The binder covers a largely hydrophobic helical face of a bacterial DUF2255 family protein, together with the neighbouring strands and loops. It is a helical minibinder of 77 residues.

Target sequence: MEVVELHTQDEKGETVTTRLWIVDDEGYQYLRVGADGSGWFSRLQANGSFEMTRDGVTARYETVLRRDKSDRINDLMQVKYTWGDSLIGTLVGSREKSIPIELHPLS

Starting binder sequence: QEEEEEEVKEEFMAQFQFDEEDYRKALKKLKKNPKLLIKLLKIVVKAFIRFGNNPDDRRFIIAAIRFLINVYRSRRR

Predicted starting complex, target first:
Amino acid sequence: MEVVELHTQDEKGETVTTRLWIVDDEGYQYLRVGADGSGWFSRLQANGSFEMTRDGVTARYETVLRRDKSDRINDLMQVKYTWGDSLIGTLVGSREKSIPIELHPLS
Amino acid sequence: QEEEEEEVKEEFMAQFQFDEEDYRKALKKLKKNPKLLIKLLKIVVKAFIRFGNNPDDRRFIIAAIRFLINVYRSRRR
Repeated sequence: MEVVELHTQDEKGETVTTRLWIVDDEGYQYLRVGADGSGWFSRLQANGSFEMTRDGVTARYETVLRRDKSDRINDLMQVKYTWGDSLIGTLVGSREKSIPIELHPLS
Repeated sequence: QEEEEEEVKEEFMAQFQFDEEDYRKALKKLKKNPKLLIKLLKIVVKAFIRFGNNPDDRRFIIAAIRFLINVYRSRRR
């Protein structure tokens, strides 16, 4: 299972690193957050842009929320993470309100 | 024991995309719902049968098992 590192800044400007799952679709990378949000998602929104490390490569991104792709990204996460996605889905409940986060590289 | 519990927590959070708040909510939910704990255990057993020979999946399976043991111990209080 692939785990990427999201690097955001807290209110004091200190870096907080969060390990996340990632899928690829249509040339973009996607993260997923539950409908209730999360600490890393709040930091992501406050920061506006952030760094992510994947396969040892660190790059900077901004985001577009793709609520229209919730079913698609949920399917891709299930295919990639299989039993791990099933475990977490069972533990946290419904994924129908999850929010795909489309990553756009900053050049 | 407390050091082991923290290690189990941190490993589970890292492998399964959990932050501290997610972990706290999960423990609270599982304390109140032993049927859910059984359901999670079934998923992990099936994963071991199907993916147990893959070293990467094995690492995640172990992390999940340790988490469920942690939950079981916390429920007895």

Nothing here is measured in a laboratory: the structures and the effects of the changes are all computed predictions. Each mutant is built on and compared with the baseline, the best design up to that point. Changes always refer to binder residues.

Q17→M + D57→I + F60→Y seems to diminish predicted affinity. In the baseline, loop residue Q17 hydrogen-bonds to the backbone of target W21 and R32. In helix 4, D57 hydrogen-bonds to target W83, and F60 lies against target M1 and W83. Methionine and isoleucine cannot make those side-chain bonds, but the mutant has no reliable modelled placement, so the cause remains open.

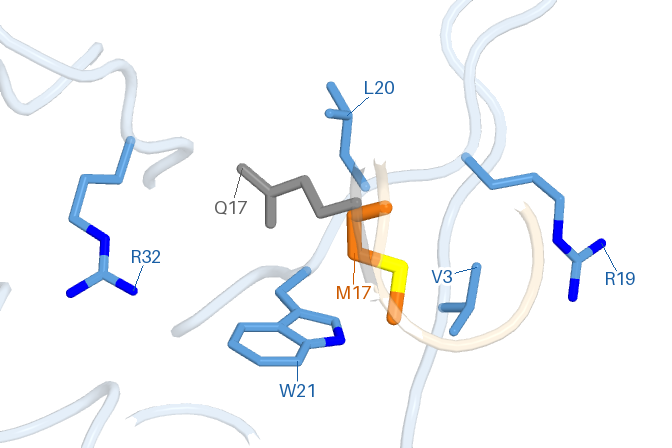
Q17→M beside target R19, L20, W21 and R32, with the old side chain gray, the new one orange and target residues blue. Dashes in these pictures mark polar contacts in a single prediction; a bond that most other predictions lack is treated as absent in the text.

The predicted effect of F16→L + L36→K is that binding gets weaker. F16, in helix 1, rests on target W83, L87 and I88, and L36, in helix 3, on target T90. The complex is too uncertain to show new contacts, although a smaller side chain at 16 and a charge at 36 could each erode nonpolar packing.

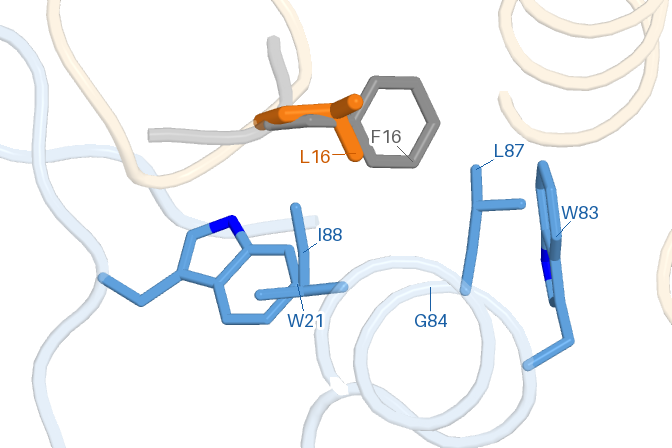
F16→L among target W21, W83, L87 and I88.

With Q15→L + L40→R + F67→I, the binder's hold on the target is expected to loosen greatly. Q15 bonds to target W21 through its backbone, which leucine could also do. L40, in helix 3, covers target L87, T90 and L91, and F67, in helix 4, also meets L91. No dependable arrangement emerges, but a charged arginine on this greasy patch is a plausible liability.

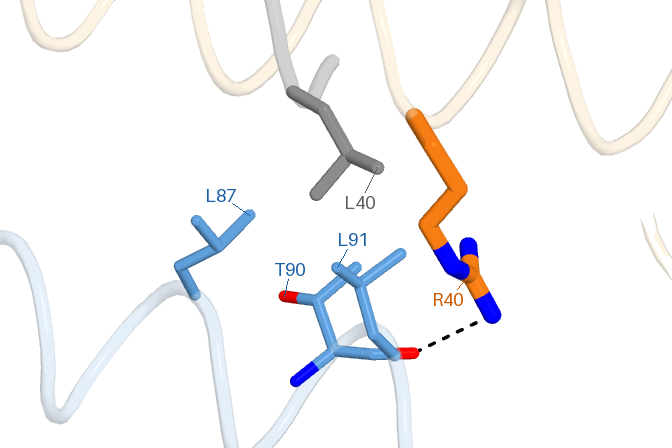
L40→R facing target L87, T90 and L91.

For the binder carrying L36→I + F51→Y, predicted association is on par with the baseline. Y51, in helix 3, lies against target W83 as phenylalanine does, so the added hydroxyl appears tolerated. I36 only grazes target T90. Binder I43 shifts from T90 to target W83 and S86, and binder F12 reaches target L91, which may compensate. The changes are not kept.

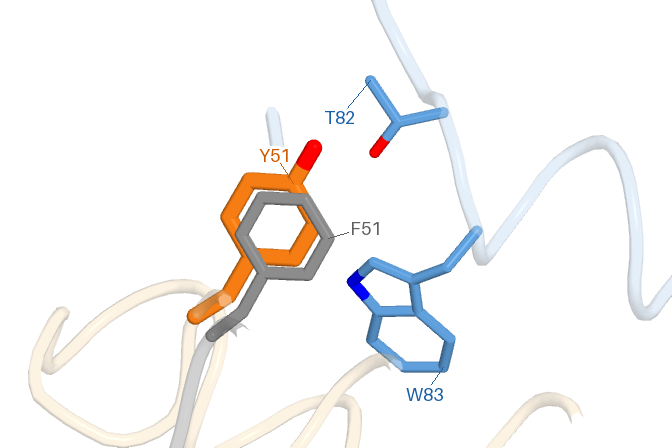
F51→Y beside target T82 and W83.

If D19→N + L40→G is introduced, the computed verdict is impaired binding. Loop residue D19 hydrogen-bonds to target S38, and asparagine removes its charge. Glycine removes the side chain covering target L87, T90 and L91 and may also destabilize helix 3. The mutant cannot be placed with confidence, so these explanations are tentative.

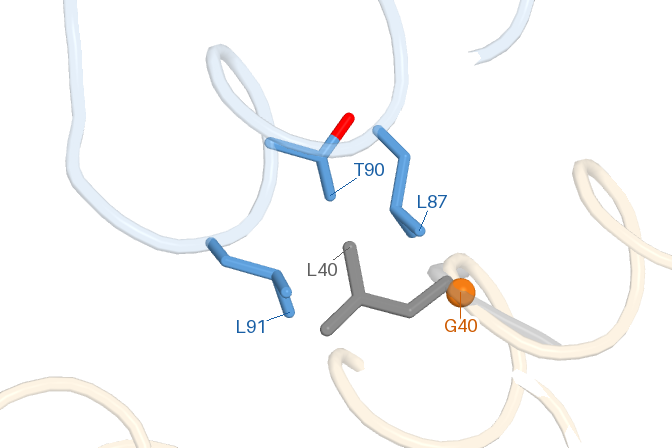
L40→G opposite target L87, T90 and L91.

A14→D + K39→N sends predicted binding downward. A14, in helix 1, only brushes target V3 and R19, while K39, in helix 3, leans on target T90. Asparagine lacks lysine's long aliphatic stem, and both new residues are poorer helix formers. The new contacts are unresolved, and any attraction between aspartate and target R19 is apparently insufficient.

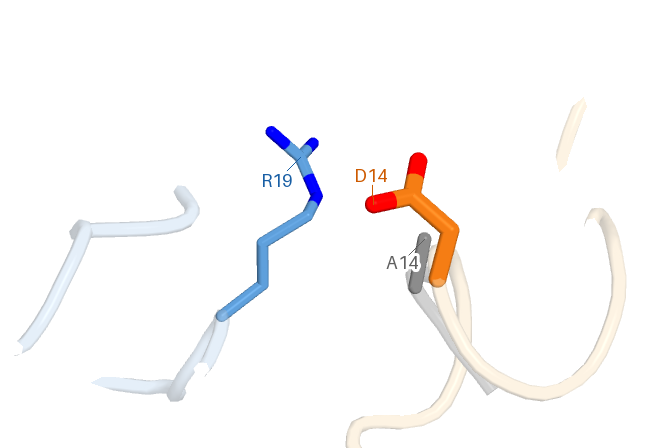
A14→D near target R19.

Q15→F + Q17→G + K29→R appears to enhance predicted affinity. In helix 2, K29 bonds to the backbone of target L91, whereas R29 bonds to the backbone of both T90 and L91 and rests on V92. Arginine's several donors suit the carbonyls exposed near the end of a helix. F15 keeps the backbone bond to target W21, and G17 gives up the glutamine's bonds and packing. Binder D19 gains packing and a backbone bond at target W40, and binder F12 reaches target L91. Credit cannot be divided among the changes, and all three enter the baseline.

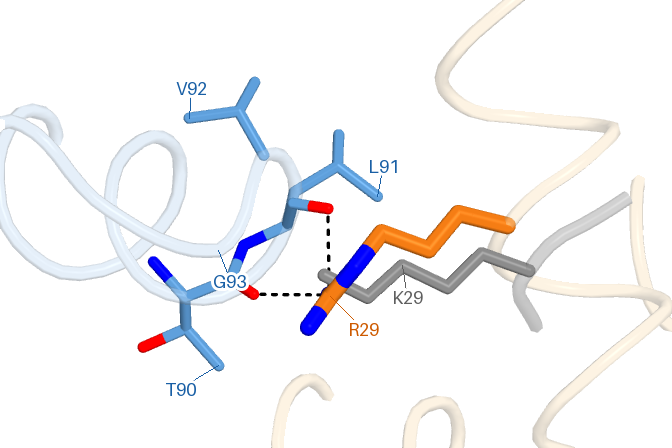
K29→R beside target T90, L91, V92 and G93.

With E21→R + F67→L, binding is predicted to get weaker. E21, in helix 2, touches target S38 and bonds to the backbone of G39; arginine bonds to the backbone of target D36 instead. L67 scarcely reaches target L91, and binder R29 loses target V92. Thinner coverage of this hydrophobic stretch may contribute, as may the charge reversal.

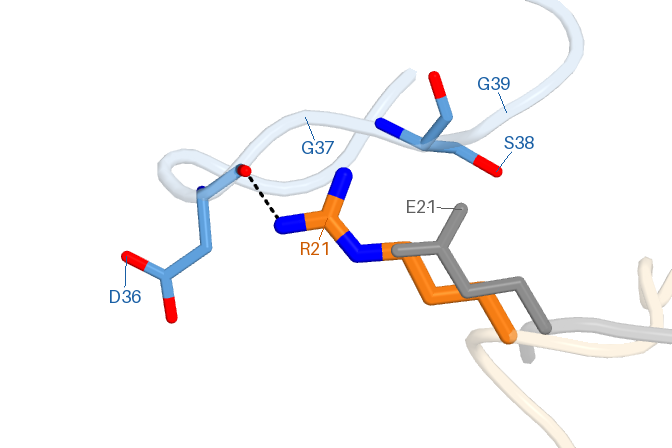
E21→R beside the target loop from D36 to G39.

Provided D19→R + F60→M is present, the modelled hold on the target loosens sharply. Binder D19 bonds to target S38 and the W40 backbone, but arginine merely rests against S38. Binder E21 and D22 also lose their bonds to this region. M60 retains target M1 and W83, so suspicion falls mainly on the arginine, which disrupts a polar network and brings positive charge near target R43.

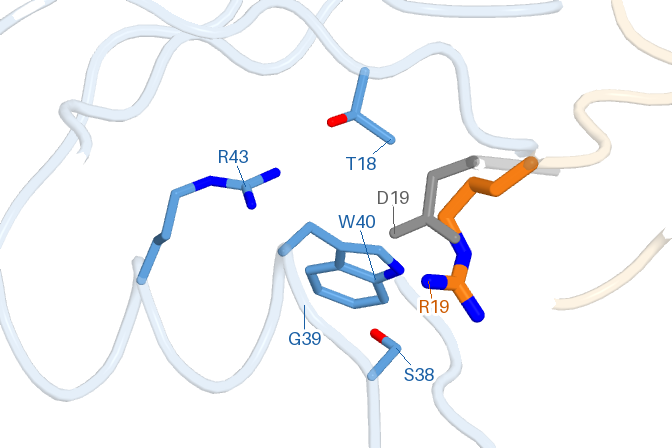
D19→R near target T18, S38, W40 and R43.

The binder carrying A14→L + F16→I + F18→H is strongly disfavored in the prediction. F16 spans target W21, W83, L87 and I88, of which isoleucine retains only I88. Loop residue F18 covers target I88 and L91, whereas the more polar histidine shows only a backbone bond to target R19. L14 remains marginal, and binder F67 loses target L91. The loss of both phenyl rings from the hydrophobic surface is the likeliest explanation.

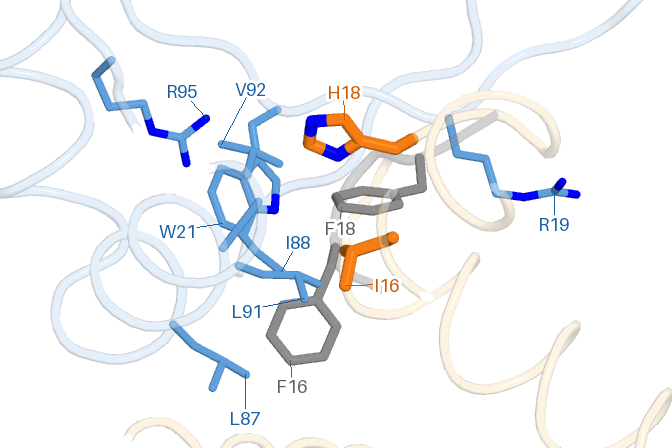
F16→I and F18→H among target R19, W21, L87, I88 and L91.

For A14→S + F60→P, the predicted verdict is a large improvement. S14 has as little contact as alanine, and P60 meets target M1 and W83 just as F60 does. The main gains lie elsewhere in helix 1: E10 forms a salt bridge with target R19, M13 lies along that arginine, and F15 reaches target M1. Binder F12, D19 and E21 give up contacts with target L91, S38 and G39, respectively. A compact proline may let helix 1 settle differently, but neither change is tested alone. Both are carried forward.

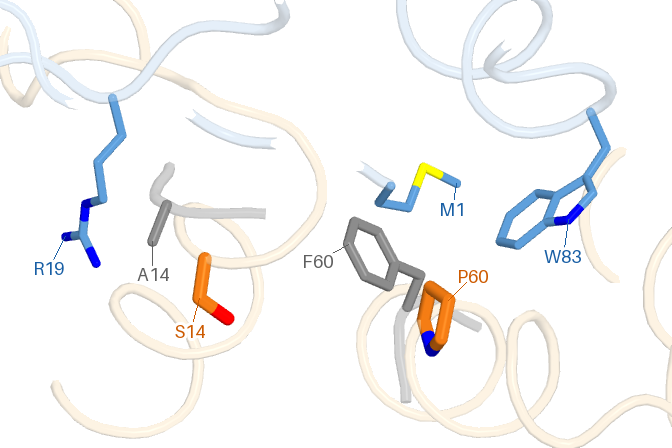
F60→P and A14→S with target M1, R19 and W83.

Under E10→Y + F18→L + D57→Q, the computed direction of binding is downward. Y10 replaces the salt bridge to target R19 with simple packing. L18 keeps target I88 but loses L91 and the backbone bond to R19, while Q57 still bonds to target W83. Binder M13 and F15 lose their packing, and binder D19 loses the baseline's salt bridge to target R43. New contacts from binder F12 to target L87 and L91 apparently fail to compensate.

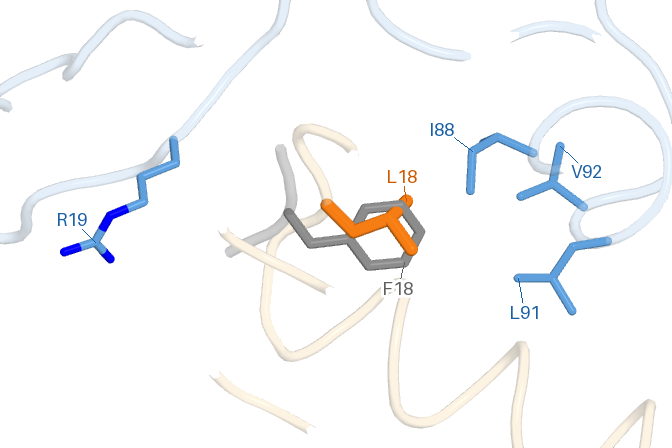
F18→L among target R19, I88, L91 and V92.

L40→S + I49→A + R77→Q seems to lower predicted affinity. Positions 49 and 77 have no consistent target contact before or after, although they could affect the fold. Small, polar S40 hardly reaches target L87, T90 and L91, and binder F18 also loses L91. Poorer coverage of that patch is the most direct explanation.

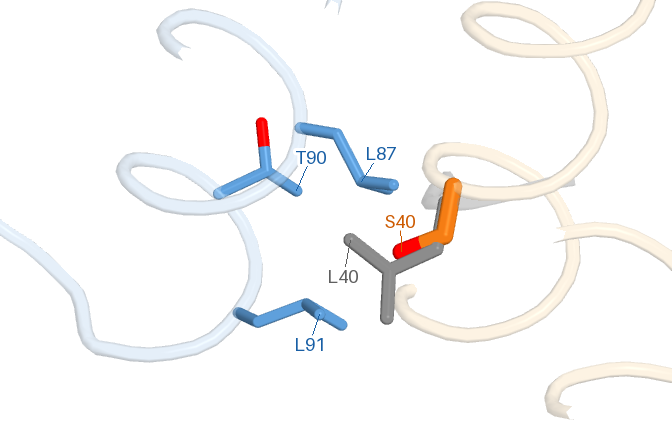
L40→S facing target L87, T90 and L91.

The expected result of E21→F + L40→S is a drop in computed affinity. Position 21 trades a faint contact with target G39 for one with S38. Serine again leaves target L87, T90 and L91 poorly covered, and binder F18 again loses L91. Binder K25 gains a salt bridge to target D36, without rescuing the mutant. The same result with different accompanying changes strengthens the case against serine at 40.

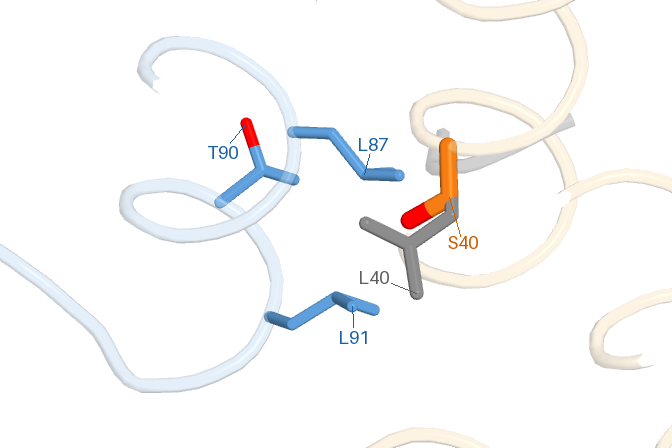
L40→S beside target L87, T90 and L91.

With F51→Y + I69→K, the binder's grip is expected to stay about the same. Tyrosine again preserves the contact with target W83, suggesting that either ring serves. Position 69, in helix 4, has no lasting target contact as isoleucine or lysine. The baseline is retained.

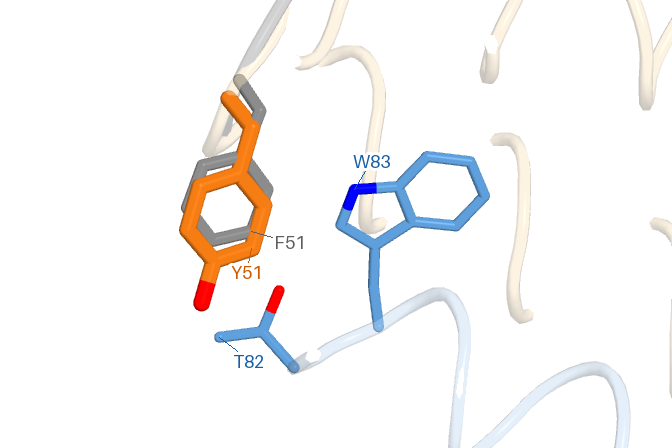
F51→Y next to target T82 and W83.

For the binder carrying F15→D + F18→I + D57→Q, modelled association is disfavored relative to the baseline. D15 keeps the backbone bond to target W21 but loses the packing on M1. I18 loses target I88 and the bond to R19, and only skims L91. Q57 keeps its bond to target W83, while binder D19 and D22 lose their links to target R43 and S38, respectively. Neither replacement appears to reproduce the reach of phenylalanine.

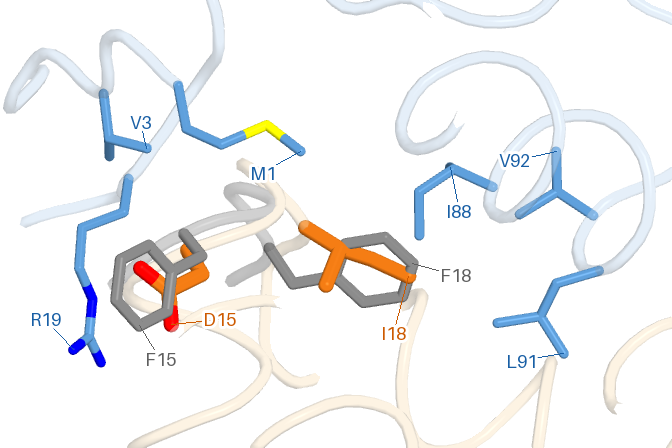
F18→I and F15→D with target M1, R19, I88 and L91.

If F12→Y + F16→K + P60→F is introduced, severe impairment is predicted. In helix 1, Y12 loses the contact that F12 makes with target I88. K16 retains target M1 and W21 but abandons W83, G84, L87 and I88, a surface ill suited to a charge. F60 still meets target M1 and W83, yet the baseline's links from binder E10 and F18 to target R19, and from F15 to M1, disappear. This fits a role for proline in seating helix 1, without isolating it.

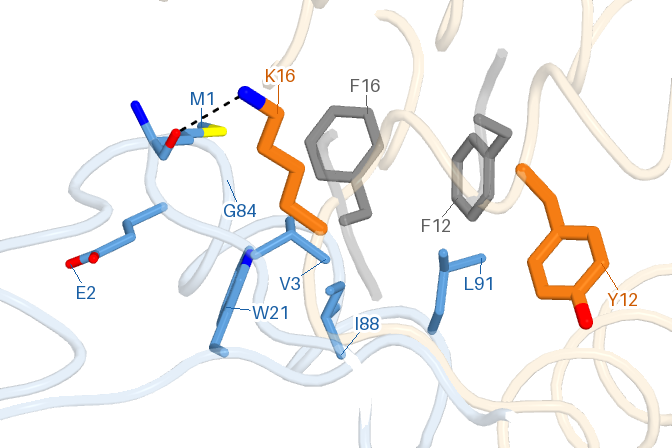
F16→K and F12→Y with target M1, W21, G84, I88 and L91.

F16→L + D57→H + F67→L moves predicted binding steeply downward. L16 keeps only target W21 from the broad pocket that phenylalanine fills, and L67 no longer reaches target L91. H57 preserves the hydrogen bond to target W83. Leucine is hydrophobic but appears too small for either site.

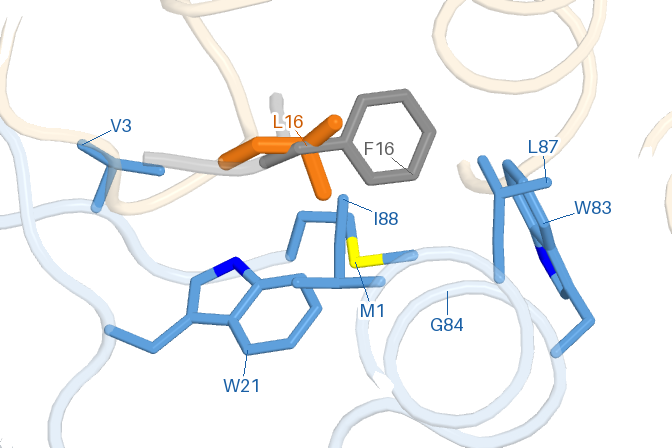
F16→L among target M1, W21, W83, L87 and I88.

F12→Y + L40→I appears to diminish predicted affinity greatly. Y12 only grazes target I88 and L91, possibly because its hydroxyl is unwelcome on a nonpolar surface. I40 still covers target L87, T90 and L91, though its branching close to the backbone may alter the fit. These modest contact differences do not explain the size of the drop.

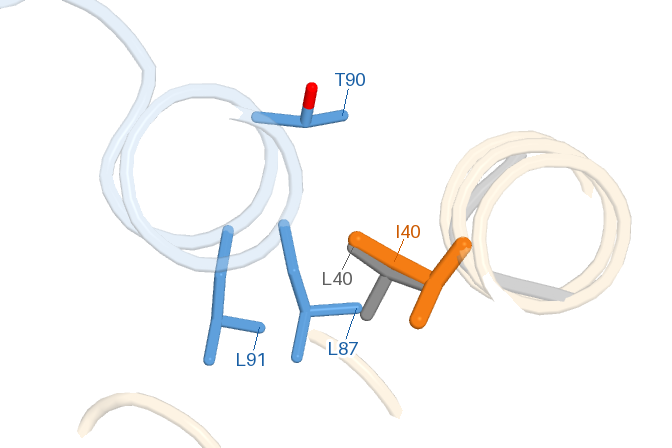
L40→I against target L87, T90 and L91.

The best design overall carries A14→S + Q15→F + Q17→G + K29→R + F60→P. It is predicted to bind far better than the starting design, and its interface is modelled with confidence.

Final binder sequence: QEEEEEEVKEEFMSFFGFDEEDYRKALKRLKKNPKLLIKLLKIVVKAFIRFGNNPDDRRPIIAAIRFLINVYRSRRR

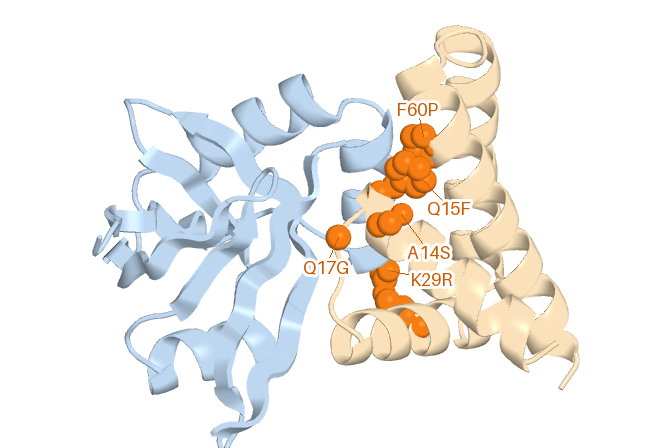
The final complex, with the target pale blue, the binder pale orange and the side chains that differ from the start as orange spheres.

The predictions favor a binder that covers target W83, L87, I88, T90 and L91 with closely fitting hydrophobic side chains. Phenylalanine is preferred at binder position 16, in the pocket between target W21 and that helix, and at 12, 18 and 67, over I88 and L91. Leucine is preferred at 40. Beside target W83, position 51 accepts phenylalanine or tyrosine, and 57 keeps its hydrogen bond as aspartate, glutamine or histidine, although only aspartate appears in a favored design.

Around this core, the predictions favor binder E10 and D19 opposite target R19 and R43, respectively, and binder R29 against the backbone of target T90 and L91. Binder F15 with G17, and P60 with S14, also belong to the favored combinations. Because every mutant combines changes, each preference for a single residue is an inference. The predictions argue against shrinking the interface phenylalanines, placing polar or charged groups on the hydrophobic face, and reversing the charge at binder position 19. Even the conservative pairing of tyrosine at 12 with isoleucine at 40 is strongly disfavored.